# Substitutions at the interface of a minibinder against TraM

The starting design is a 94-residue minibinder that lays two helices against a largely helical surface of TraM, a transcriptional repressor from *Agrobacterium fabrum*. All structures and binding outcomes described here are computed, and none has been measured.

Target sequence: MESEDATLTKKVELRPLVGLTRGLHPADLEKLTIDAIRAHRRLVEKADELFQALPESYKSGKEVGGPQHLCYIEASIEMHAQMSAVSTLISILGYIPNATVN

Starting binder sequence: SAEDIKKKIIGLIELFAKIVGIKESSIDVKPDELKIRVKNVSAFQLNSLFFFAEGLIAPHFELYLEALGYPGVKAETNVYKDGDEYVVKVEPKQ

On the binder's first helix, K8 makes polar contacts with target E13, S87 and S91, while binder L12, L15, F16, I19 and V20 cover a patch that includes target I37, H40, R41, V44 and M83. On the second helix, F44 nestles among target V44, A47, D48, F51, Y72 and M79. Binder F52 and L56 converge on target M83, and binder H60, L63 and E66 reach the region of target L8, K11 and V12.

## 1. L56→V and L63→F

This variant is predicted to leave the binder far less able to bind than the starting design, which remains the running best. Binder L56 originally rests on target M83, and binder L63 on target L8 and V12. Valine may reach too little or phenylalanine crowd its site, but the variant cannot be placed reliably on the target, so neither idea can be checked.

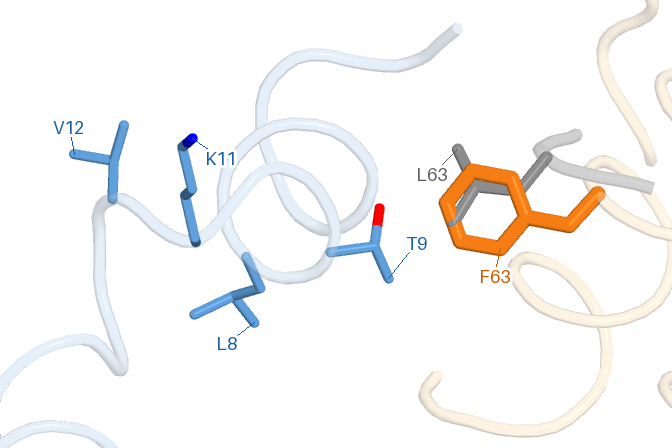
L63→F near target L8, T9, K11 and V12, with the old side chain gray, the new one orange and target residues blue. These views use one predicted model apiece and draw its polar contacts as dashes; the text follows the consensus of the predictions, so the two can differ.

## 2. G11→A, F44→K and L56→W

These substitutions bring a large loss of predicted affinity and are discarded. No dependable binding geometry emerges. Lysine puts a charge where binder F44 fills a mostly hydrophobic site, a plausible cost. However, tryptophan also adds bulk near target M83, and alanine adds a methyl near target I96, so the cause is unresolved.

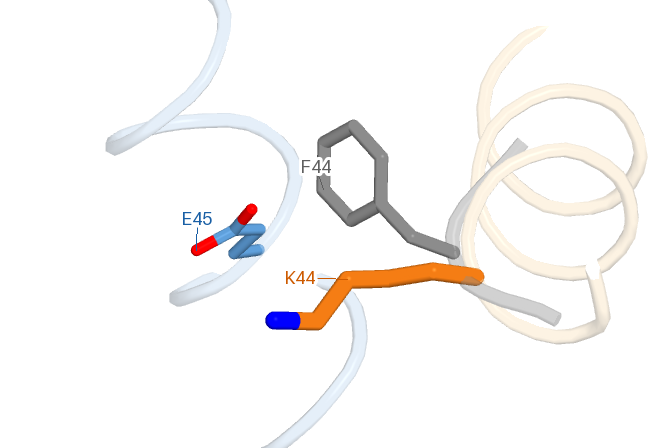
F44→K near target E45, with the old binder laid onto the new pose.

## 3. K18→D, F51→L and L65→K

The computed change in binding is essentially none, and the starting design stays. Binder D18 forms a new salt bridge with target R41. Binder position 51 still only grazes target H80, and position 65 makes no lasting contact. Elsewhere, binder P59 takes over target V12 from binder L63. The added charge pair thus comes with no net advantage.

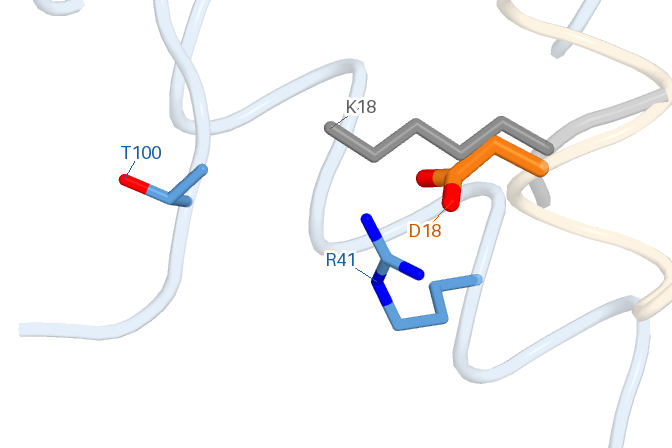
K18→D near target R41 and T100.

## 4. V20→L, F51→E and L56→M

The modelled strength of binding grows, and this variant becomes the running best. Binder E51 hydrogen-bonds to target H80, which the phenylalanine only brushed. Binder M56 retains target M83 and extends to target S84 and S87, whereas binder L20 loosens the contact with target V44. A polar partner for histidine and a longer, flexible side chain could both help, although neither is isolated.

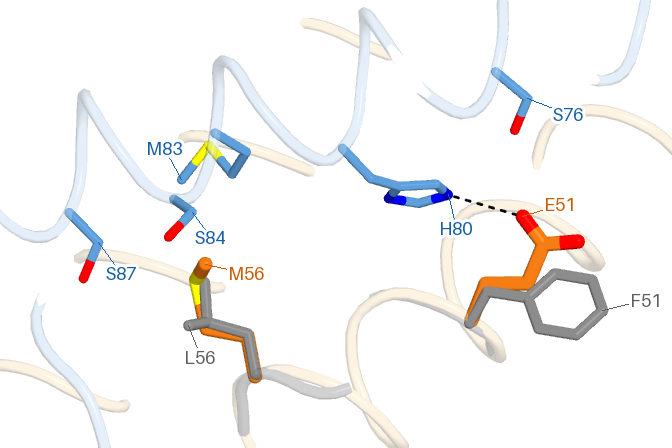
L56→M and F51→E near target S76, H80, M83, S84 and S87.

## 5. F16→Y, I19→S and L63→Q

This variant is expected to leave the binder less able to bind, and it is set aside. Binder Y16 preserves the contacts with target H40 and M83. Binder S19 hydrogen-bonds to target R41 but gives up isoleucine's packing across target H40, R41 and V44. Binder Q63 loses target L8 and V12 and merely skims target K11. Reduced packing at these sites is a likely explanation.

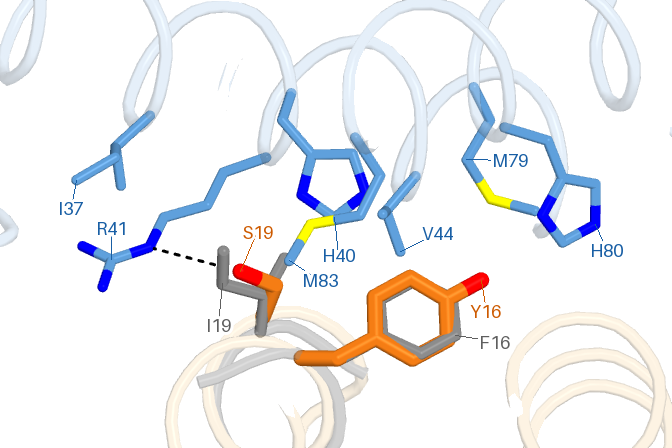
F16→Y and I19→S near target H40, R41, V44 and M83.

## 6. K8→F and I19→D

The pair yields a slight gain in predicted affinity and is carried into the running best. Binder F8 exchanges hydrogen bonds to target S87 and S91 for packing against target I90 and S91. Binder D19 stays close against target H40 and R41, adding a hydrogen bond to the former and a salt bridge to the latter. Unlike serine, aspartate offers a complementary charge while retaining some packing, which may suit this basic patch.

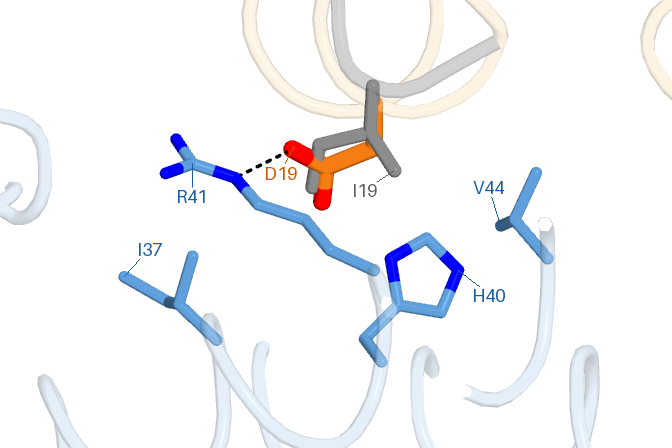
I19→D near target I37, H40, R41 and V44.

## 7. D19→Y and S48→L

The computed change in binding is a large decrease, so the running best stands. Tyrosine removes the charge that pairs with target R41, and leucine enlarges a binder side chain lying just beside target M79 and H80. Lost attraction and crowding are both possible, but the modelled complex is too uncertain to distinguish them.

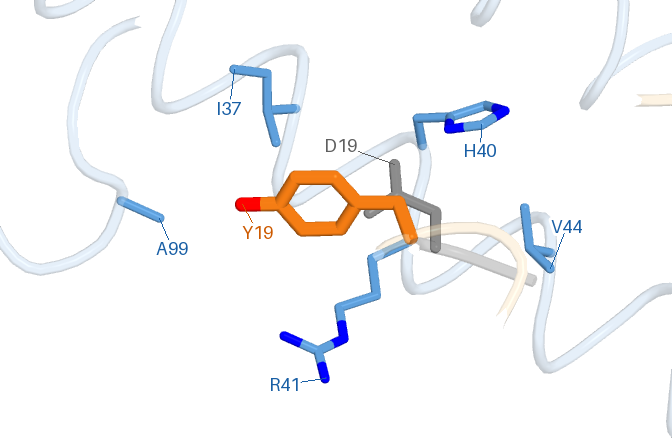
D19→Y near target I37, H40, R41, V44 and A99.

## 8. F8→I, L20→I and M56→Q

The predicted strength of binding shrinks slightly, and the variant is dropped. Binder I8 scarcely reaches target I90, although binder I20 restores packing against target V44. Binder Q56 hydrogen-bonds to target S84 and S87 but leaves target M83, as does binder L15. The new contacts may not quite repay the lost hydrophobic cover.

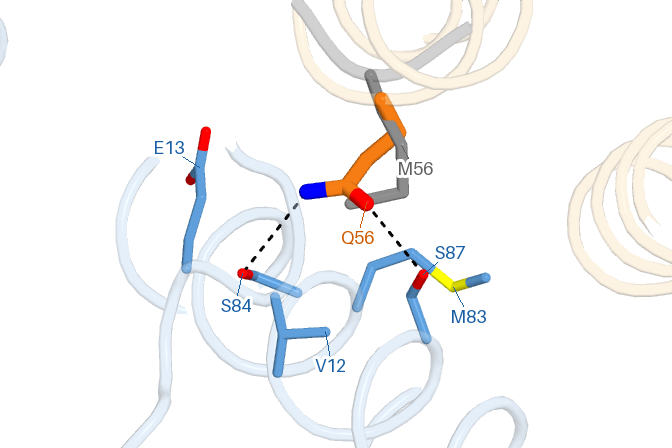
M56→Q near target V12, E13, M83, S84 and S87.

## 9. E51→L, E62→Q and P71→L

This variant is predicted to bind less well than the running best and is not kept. Leucine cannot form binder E51's hydrogen bond to target H80, and binder H60 also loses target V12. Binder positions 62 and 71 have no stable target contact before or after. The missing hydrogen bond is the most direct inference, though indirect effects of the other substitutions remain possible.

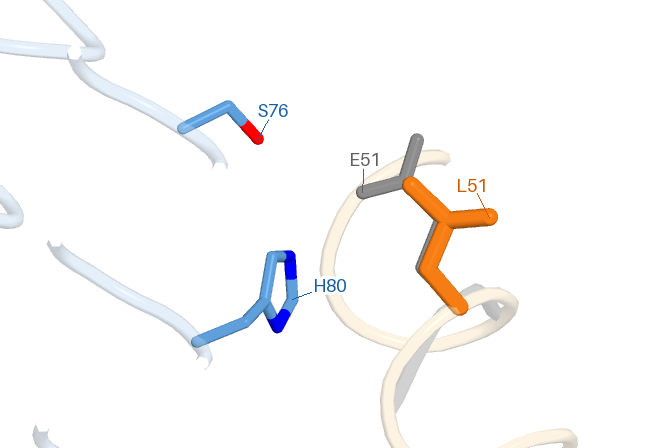
E51→L near target S76 and H80.

## 10. F16→Y, A17→L and V38→A

Predicted affinity is about level with the running best, which is retained. Binder Y16 lies against target H40 and M83 as phenylalanine does, and binder positions 17 and 38 remain off the interface. Either ring appears acceptable, suggesting that the loss in variant 5 owes more to its other substitutions.

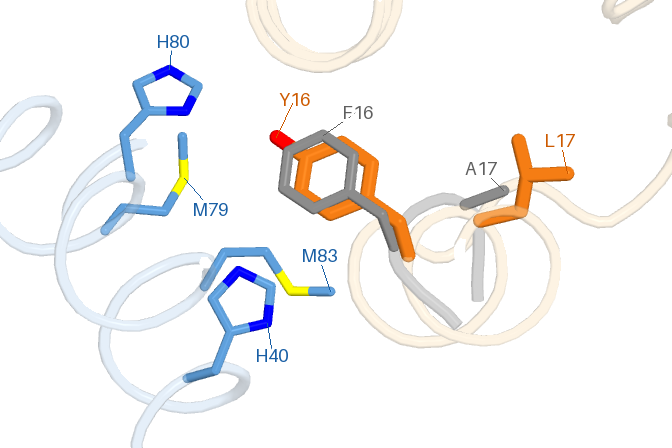
F16→Y and A17→L near target H40, M79, H80 and M83.

## 11. K18→Y, F52→Y and M56→T

The computed change in binding is negligible, and nothing is carried forward. Binder Y18 removes a positive charge near target R41, rests against that arginine and hydrogen-bonds to target N102. Binder Y52 keeps target M83. Binder T56 leaves target M83, S84 and S87 and instead hydrogen-bonds to target E13. These gains and losses may cancel.

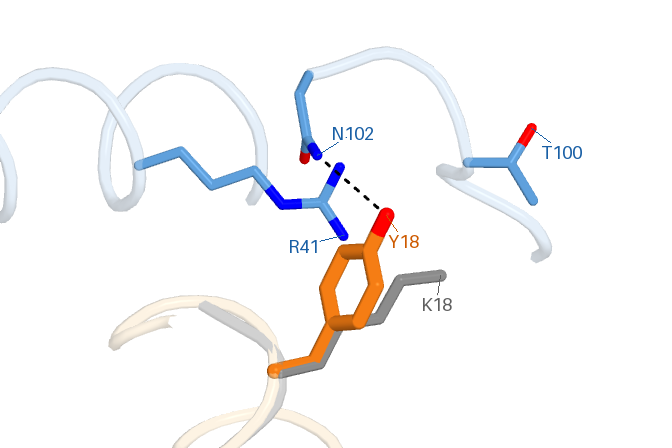
K18→Y near target R41, T100 and N102.

## 12. R37→K and A43→P

The modelled strength of binding persists at about the same level, leaving the running best unchanged. Binder P43 meets target F51 as alanine does, consistent with both offering the ring a small nonpolar surface. Binder position 37 stays out of contact. New backbone hydrogen bonds from binder S1 and A2 to target E4 bring no evident benefit.

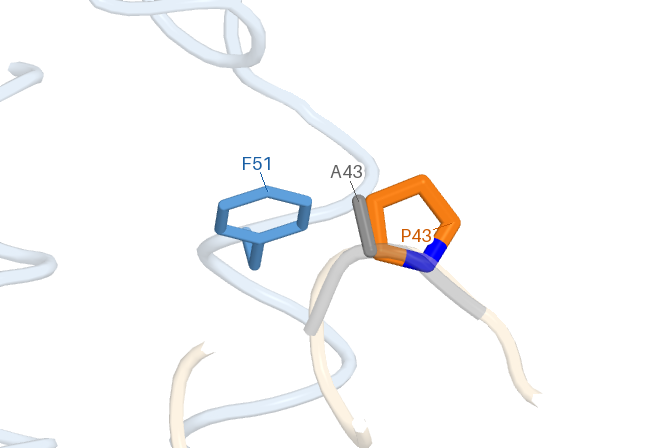
A43→P near target F51.

## 13. V38→A, H60→K and K74→E

This variant is expected to leave the binder slightly better able to bind, and it becomes the running best. Binder K60 trades histidine's contact with target V12 for a salt bridge to target E13, while binder F8 slips away from target S91. Binder A38 and E74 have no consistent target partner. The charge pair could explain the gain, but it is not tested alone.

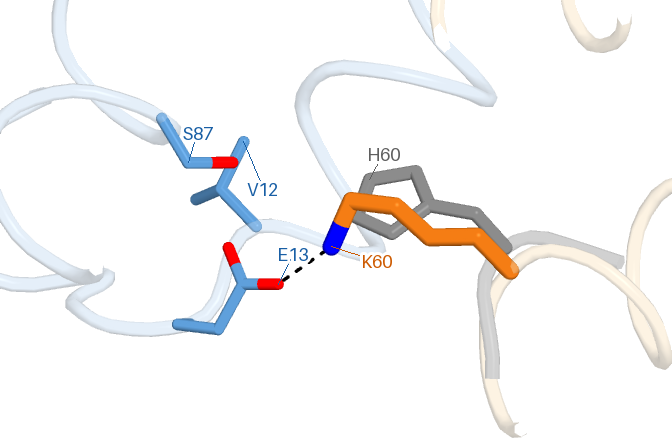
H60→K near target V12, E13 and S87.

## 14. A43→I and K60→H

These substitutions give roughly equal predicted affinity and are not adopted. Binder I43 keeps the contact with target F51. Binder H60 surrenders the salt bridge to target E13 and settles against target L8 and V12, while binder E62 pairs with target K11. The lysine therefore seems dispensable, perhaps because other contacts compensate.

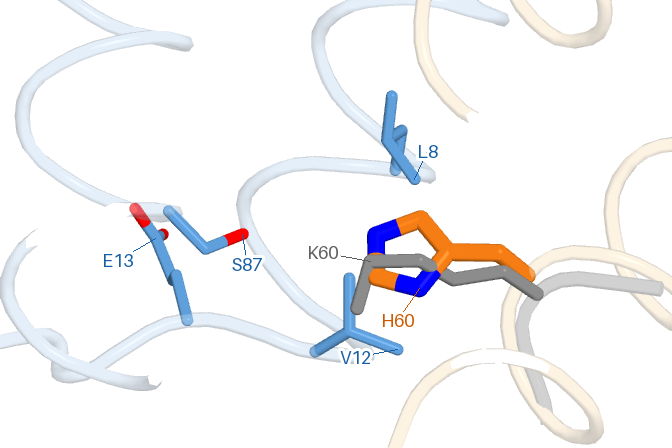
K60→H near target L8, V12, E13 and S87.

## The final design and what the target favors

The overall best is variant 13, which carries K8→F, I19→D, V20→L, V38→A, F51→E, L56→M, H60→K and K74→E. It is predicted to bind far better than the starting design, with a confidently modelled interface.

Final binder sequence: SAEDIKKFIIGLIELFAKDLGIKESSIDVKPDELKIRAKNVSAFQLNSLFEFAEGMIAPKFELYLEALGYPGVEAETNVYKDGDEYVVKVEPKQ

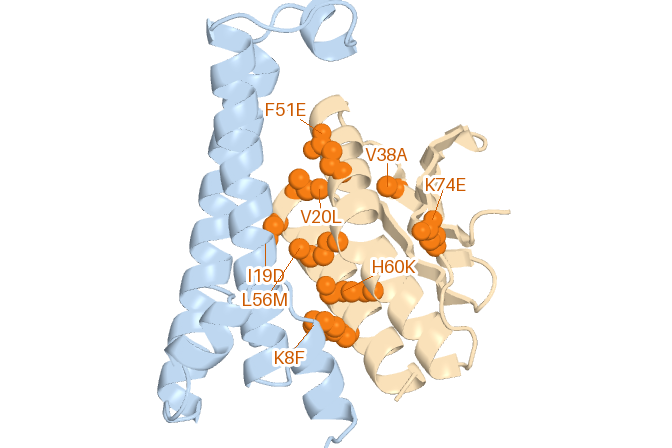
The final complex, with the target pale blue, the binder pale orange and side chains that differ from the start as orange spheres.

Because every variant combines substitutions, preferences at single positions remain inferences. The predictions favor a hydrophobic center around target M83, supplied by binder L15, M56 and either phenylalanine or tyrosine at positions 16 and 52. They also favor keeping binder F44 in its site beside target F51 and Y72, binder F8 against target I90, and leucine at binder position 63.

Around this center, the predictions favor matched polar partners: binder D19 for target H40 and R41, and binder E51 for target H80. Binder position 60 accepts lysine or histidine, and position 43 accepts alanine, proline or isoleucine. The binder changes to avoid, each seen only in combinations with poorer predicted binding, are lysine at 44, serine or tyrosine at 19, leucine at 48, valine or tryptophan at 56, phenylalanine or glutamine at 63, and replacing the glutamate at 51 with leucine.